User: A phenylalanine sits midway along a strand of my target, an unclassified Brachyspira protein or one domain of it. How does this 92-residue minibinder meet it?

Target: MLNFFKKKNKYVYVNNKLFFDKKAFEAIYLMPQYNPTKKTKLIIQLNNINIPILFDTRNEAKEEMNRIIKEIES

Starting binder: SLEEIIVKEIKVRANVKLKEKGIPYEAEFVKEGDILSLLFTSGDGVELKAAIIPDPVKKTIIIAFDQNRPDKYDDDAVKIADVVYEVFDEMQ

Computed backbone of the complex, before any changes:
């Protein structure tokens, strides 16, 4: 149990598709959106690489962004 | 490159650990331009491809599966990612 939590505290899991070490984290932001019918892009910058994650709605993207920030700060 | 050497070593060690843990995937190294990936294939033909991005200076790793991967393989992807983490940590 303890070793499992120590590994999980080091790593961030996003939608079971993106997994990264907290030390790789540099920035997170929502792309500006000009067309309300398009999916929202959440950008995570990891080790100088910008990784887009698509969400059906801006609220979903914002919720995940806030969750990721809290997990990185923990 | 150093990153390519690291990812190929991850492949070798991950295949040992996947067998030990009974996870029915085998990794193959794939390079597409500058992107270094491991393709995890099951015996029934499921393919889970993940870009593997190590940083040997920071001693960090990023594992990125295709965003369009069906959710029903989420548990498999998590198990695979945990194996890759474990291997990378052991290599440090």
């Amino acid at each position: 149990m303890l070793n499992f939590f120590k590994k999980k505290n080091k790593y961030v899991y996003v939608n079971n598709k993106l997994f990264f070490d907290k030390k790789a984290f540099e920035a997170i932001y929502l792309m500006p959106q000009y067309n309300p019918t398009k999916k929202t892009k959440l950008i995570i910058q990891l080790n100088n690489i910008n990784i887009p994650i698509l969400f059906d709605t801006r609220n979903e993207a914002k919720e995940e962004m806030n969750r990721i920030i809290k997990e990185i700060e923990s | 490159s150093l990153e390519e050497i690291i990812v190929k070593e991850i492949k070798v060690r991950a295949n040992v650990k996947l067998k030990e843990k009974g996870i029915p995937y085998e990794a193959e190294f794939v390079k597409e331009g500058d992107i270094l990936s491991l393709l995890f294939t099951s015996g029934d033909g499921v393919e889970l491809k993940a870009a593997i991005i190590p940083d040997p200076v920071k001693k960090t790793i990023i594992i990125a599966f295709d965003q369009n991967r069906p959710d029903k393989y989420d548990d498999d992807a998590v198990k695979i990612a945990d194996v890759v983490y474990e291997v990378f940590d052991e290599m440090q």

Reply: All structures and binding outcomes here are computed predictions, not measurements. That residue is target F19. The binder's fourth strand pairs with the target strand, with I61, I63 and F65 forming backbone hydrogen bonds to target D21, F19 and K17. Binder I63 and F65 also surround the F19 side chain, together with V78, A81 and Y85 from the second helix.

User: What does D66M+D74R do to the binder?

Reply: It ranks far worse than the start, which remains the baseline, the best design so far. Binder D66, in a loop, only grazes target K17, while D74 on the helix hydrogen-bonds to target N16. The variant has no reliable pose. Losing two acids and adding a positive charge near a lysine may be unfavorable.

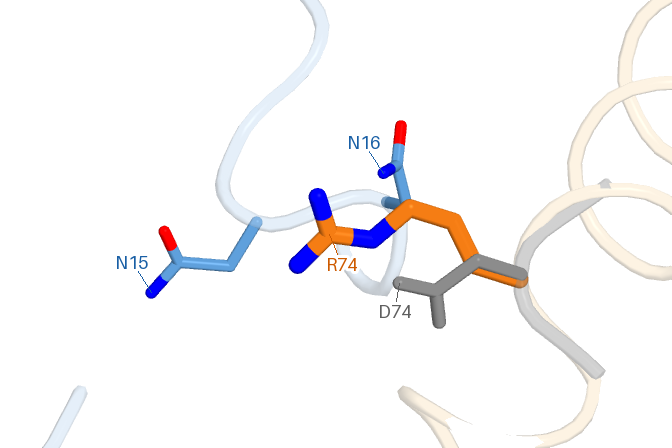
D74R laid onto the earlier pose, with the old side chain gray, the new one orange and target N15 and N16 blue. Only one of the repeated predictions is pictured each time, with dashes for its possible hydrogen bonds; only those that persist from model to model count as bonds in the text.

User: And I61W+D71G?

Reply: The modelled interaction gets much weaker. Tryptophan keeps the strand's bond to target D21 and adds packing against Y11, F19, F20 and D21, but binder I63 loses its packing on F19, perhaps through crowding. Glycine also removes the loop's salt bridge to target K17.

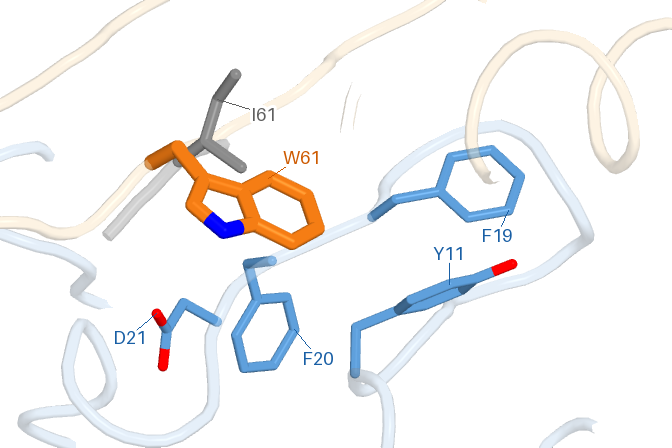
I61W beside target Y11, F19, F20 and D21.

User: How about A64V+A77S?

Reply: This variant ranks better and becomes the baseline. On the strand, valine brushes target I51 as well as the K17 and L18 that alanine reaches. On the helix, serine, like alanine, scarcely meets target N16 and F19. Binder D74 trades its hydrogen bond to target N16 for a salt bridge to K17, while binder I61 and Q67 each lose a backbone bond. Valine's preference for strands may help, but the contacts offer no clear explanation.

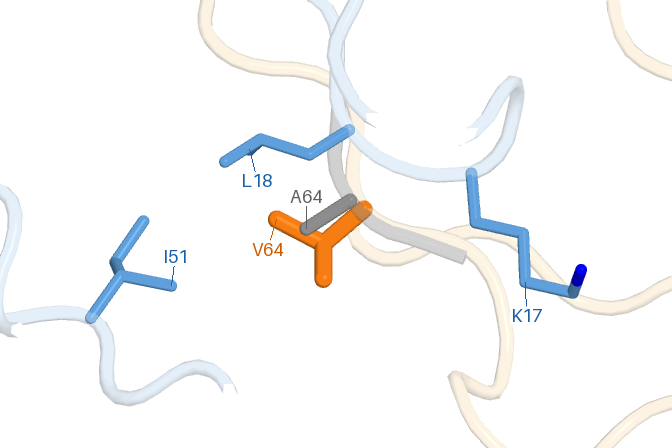
A64V near target K17, L18 and I51.

User: What happens with D74E+S77V on that baseline?

Reply: It ranks far worse. The longer glutamate hydrogen-bonds to target Y13 and gives up the K17 salt bridge. Valine gains packing on target F19, but binder I62 and R69 lose theirs on target F20 and K17. Keeping the charge at 74 evidently does not guarantee keeping its partner.

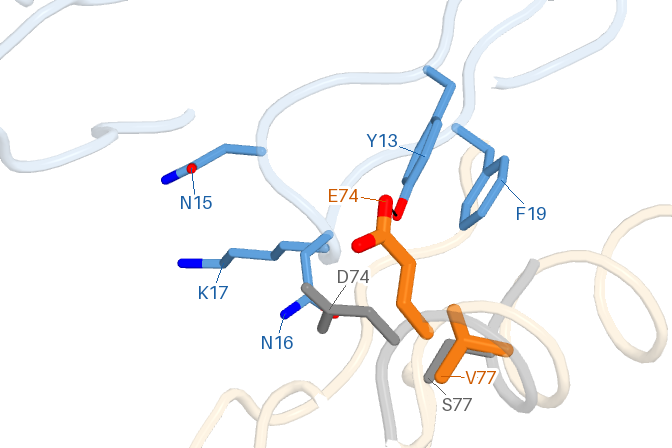
D74E+S77V with target Y13, N15, N16, K17 and F19.

User: What about D66R+D74L?

Reply: The predicted interaction is much weaker. Arginine makes no lasting contact where aspartate grazes target K17. Leucine still lies against target N16 and adds a backbone bond to it, but cannot form the K17 salt bridge. Losing negative charge around that lysine is a plausible cost.

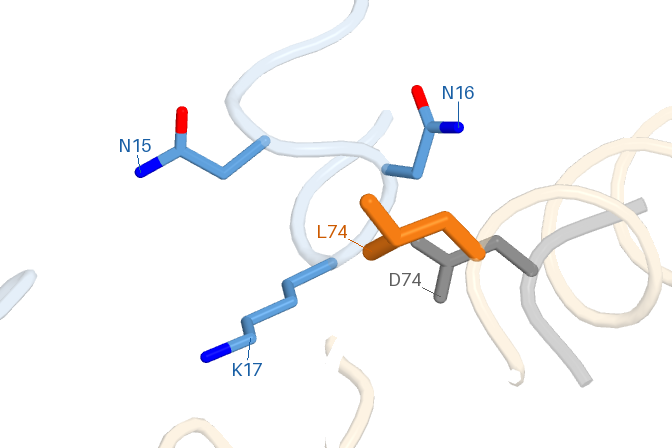
D74L beside target N15, N16 and K17.

User: And D74L+Y85D?

Reply: That pair also ranks far worse. Position 74 again loses its salt bridge. Farther along the helix, aspartate still touches target Y11 and F19 and hydrogen-bonds to Y11, but lacks tyrosine's bonds to the target backbone at F19 and F20. A charge may be poorly suited to this aromatic patch.

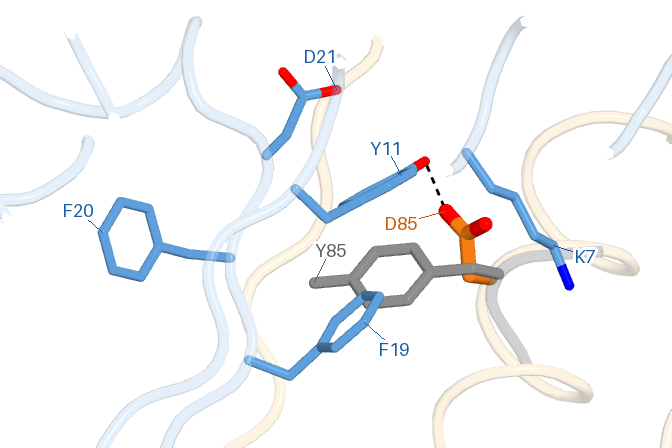
Y85D with target K7, Y11, F19, F20 and D21.

User: How does F65I+D74F fare?

Reply: Its modelled interaction is far weaker. Isoleucine retains the backbone bond to target K17 and contact with F19, but no longer rests against the lysine. Phenylalanine at 74 meets only target N16. With the salt bridges from binder 71 and 74 both gone, K17 loses nonpolar and charged partners together.

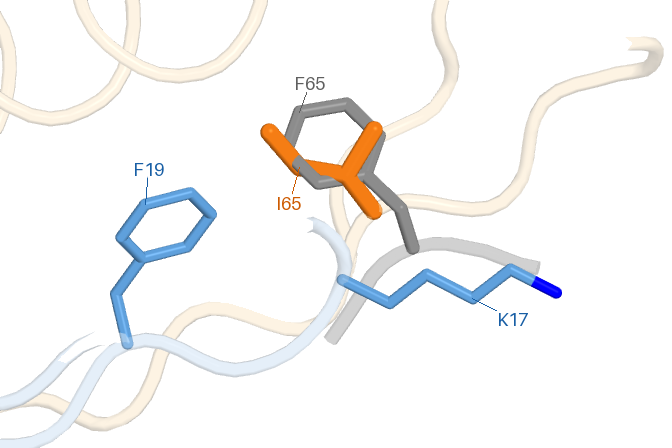
F65I next to target K17 and F19.

User: What does F65W+V78W give?

Reply: A much worse ranking. Binder W65 keeps the contacts of phenylalanine, and W78 lies against target Y13 and F19, where valine meets N16 and F19. Both salt bridges to target K17 disappear, suggesting that the larger rings disturb the arrangement around it.

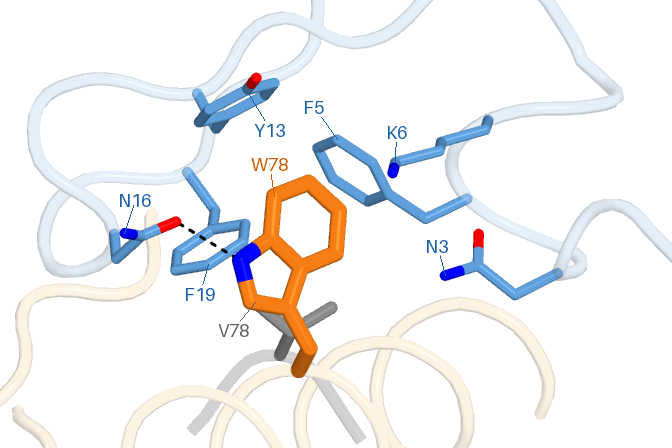
V78W with target N3, F5, K6, Y13, N16 and F19.

User: And D74A+D89Y?

Reply: The modelled interaction weakens sharply. Alanine still touches target N16, but neither binder 74 nor D71 pairs with target K17. Near the helix end, tyrosine packs against target K10 and hydrogen-bonds to D21, replacing a salt bridge to K10 and a hydrogen bond to Y11. The new contacts apparently cannot make up for the lost charge pairs.

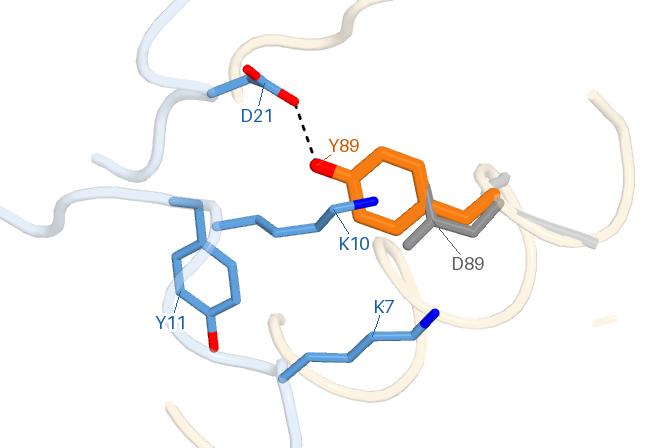
D89Y among target K7, K10, Y11 and D21.

User: What about I63H+Q67F?

Reply: It ranks worse. Histidine preserves the backbone bond and packing with target F19, though a polar ring may suit that neighbor less well. In the loop, phenylalanine exchanges a hydrogen bond to target N15 for packing on target K17, L18 and I53. The binder helix meanwhile loses hydrogen bonds to target Y13 and F20.

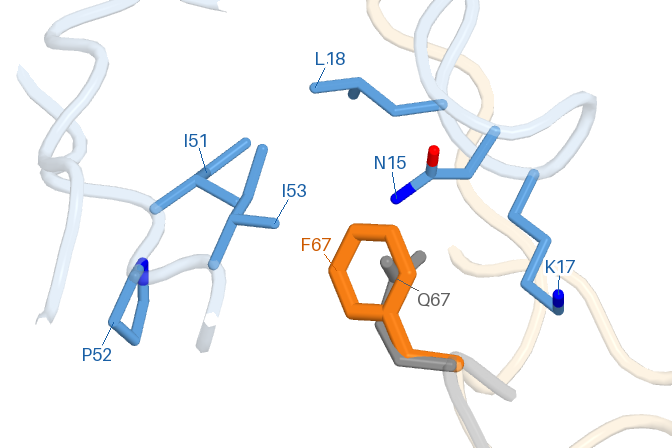
Q67F with target N15, K17, L18, I51, P52 and I53.

User: How does V64Y+F65Q compare?

Reply: It ranks far worse, and its placement on the target is uncertain. In the baseline, V64 lightly touches target K17, L18 and I51, while F65 covers K17 and F19. Tyrosine may be too large for the first spot and glutamine too polar for the second.

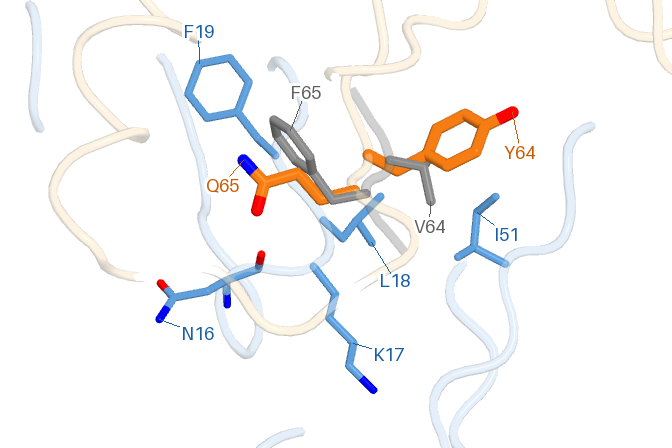
V64Y+F65Q with target N16, K17, L18, F19 and I51.

User: And I63W+Q67S?

Reply: The predicted interaction gets much weaker, with no dependable pose to inspect. Baseline I63 sits against target F19 in the middle of the paired strand, where tryptophan may not fit. Serine could also be too short to keep glutamine's hydrogen bond to target N15.

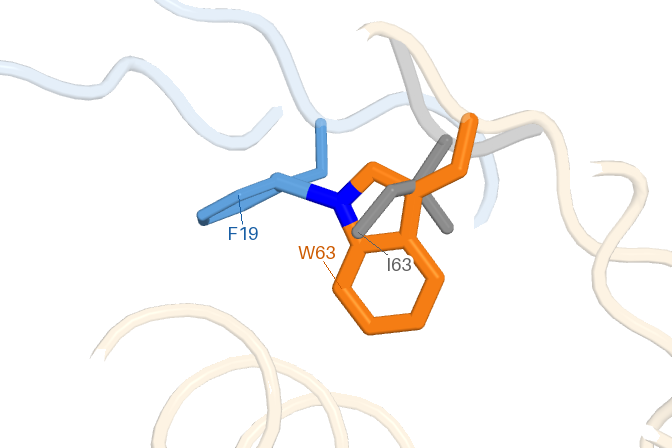
I63W beside target F19.

User: What comes of I61Y+R69E?

Reply: This variant ranks far worse and cannot be placed with confidence. Baseline I61 just brushes target F19, F20 and D21, and R69 lies against target K17 despite their like charges. Glutamate looks attractive there on charge alone, but lost packing or a bulky ring at 61 may outweigh any benefit.

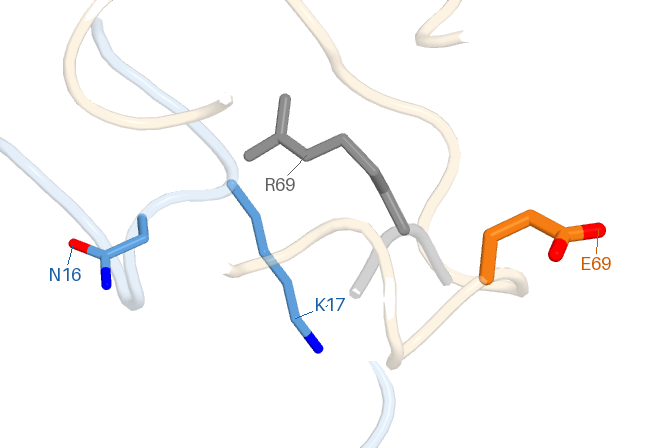
R69E near target N16 and K17.

User: How about Q67H+D89S?

Reply: The modelled interaction gets weaker. Position 67 trades its hydrogen bond to target N15 for a backbone bond to K17. Serine loses aspartate's links to target K10 and Y11, and both salt bridges to K17 go too. New hydrogen bonds elsewhere seem insufficient to compensate.

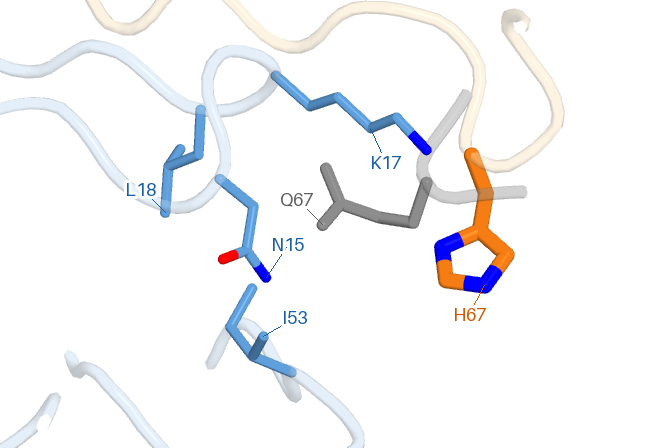
Q67H with target N15, K17, L18 and I53.

User: And T60M+D89L?

Reply: Its ranking is far worse. On the strand, threonine touches target D21 and K23 and hydrogen-bonds to N47, whereas methionine only packs against K23 and A24. Leucine makes no stable contact in place of aspartate's bonds to target K10 and Y11, and binder K58 loses its salt bridge to target E26. Shedding polar contacts at both sites probably contributes.

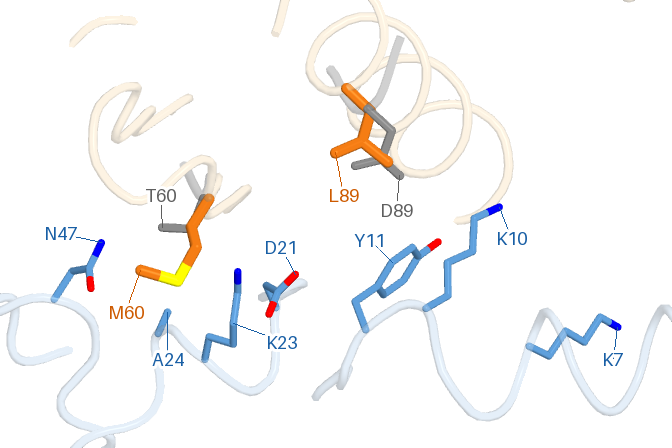
T60M+D89L with target K7, K10, Y11, D21, K23, A24 and N47.

User: What does N68D+Y85L do?

Reply: The modelled interaction gets stronger, and both swaps join the baseline. Leucine packs against target Y11 and Y13, giving up tyrosine's contact with F19 and its bonds to the target backbone. Binder I61 regains its backbone bond to target D21, while binder I62 and D89 add packing on target A24 and Y11. The smaller side chain may let the strands settle together. Loop position 68 has no lasting contact before or after, though its new charge could matter, so neither swap can take sole credit.

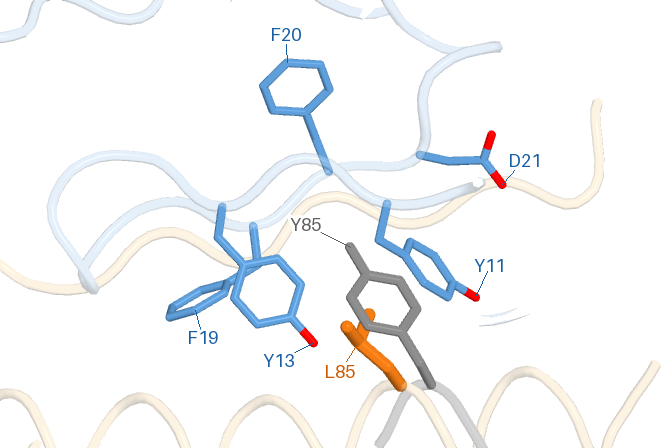
Y85L among target Y11, Y13, F19, F20 and D21.

User: Which design is best overall?

Reply: The one carrying A64V+N68D+A77S+Y85L. It ranks far better than the start, and its interface is predicted with confidence.

Final binder: SLEEIIVKEIKVRANVKLKEKGIPYEAEFVKEGDILSLLFTSGDGVELKAAIIPDPVKKTIIIVFDQDRPDKYDDDSVKIADVVLEVFDEMQ

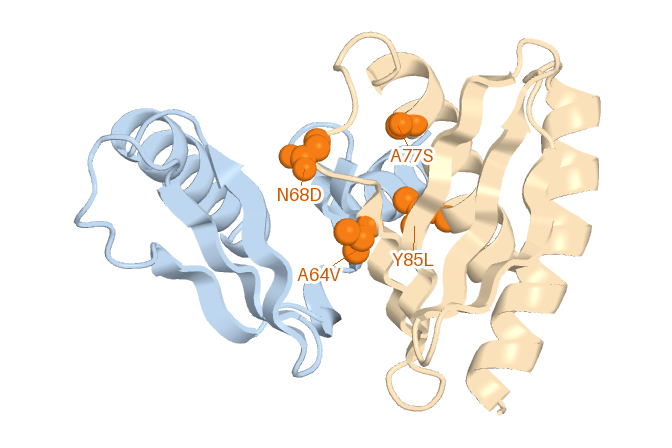
The final complex, with the target pale blue, the binder pale orange and side chains that differ from the start as orange spheres.

User: What does this target want from a binder?

Reply: Every swap comes paired with another, so preferences at single positions are inferences. The predictions favor a binder strand whose backbone pairs with target K17, F19 and D21. It carries medium-sized, branched hydrophobic residues at 61 to 64 and phenylalanine at 65. On the helix, compact V78 and A81 complete the cover over target F19, and leucine at 85 suits target Y11 and Y13.

Around that core, they favor matched polar partners: binder D71 and D74 for target K17, D89 for target K10 and Y11, D82 for target Y13, K58 for target E26, and T60 for target N47.

They disfavor bulky rings at binder 61, 63, 64 and 78, replacing F65, and an acid at 85. Every variant that replaces D74 or D89 ranks worse, so the predictions argue against trading their salt bridges for extra packing.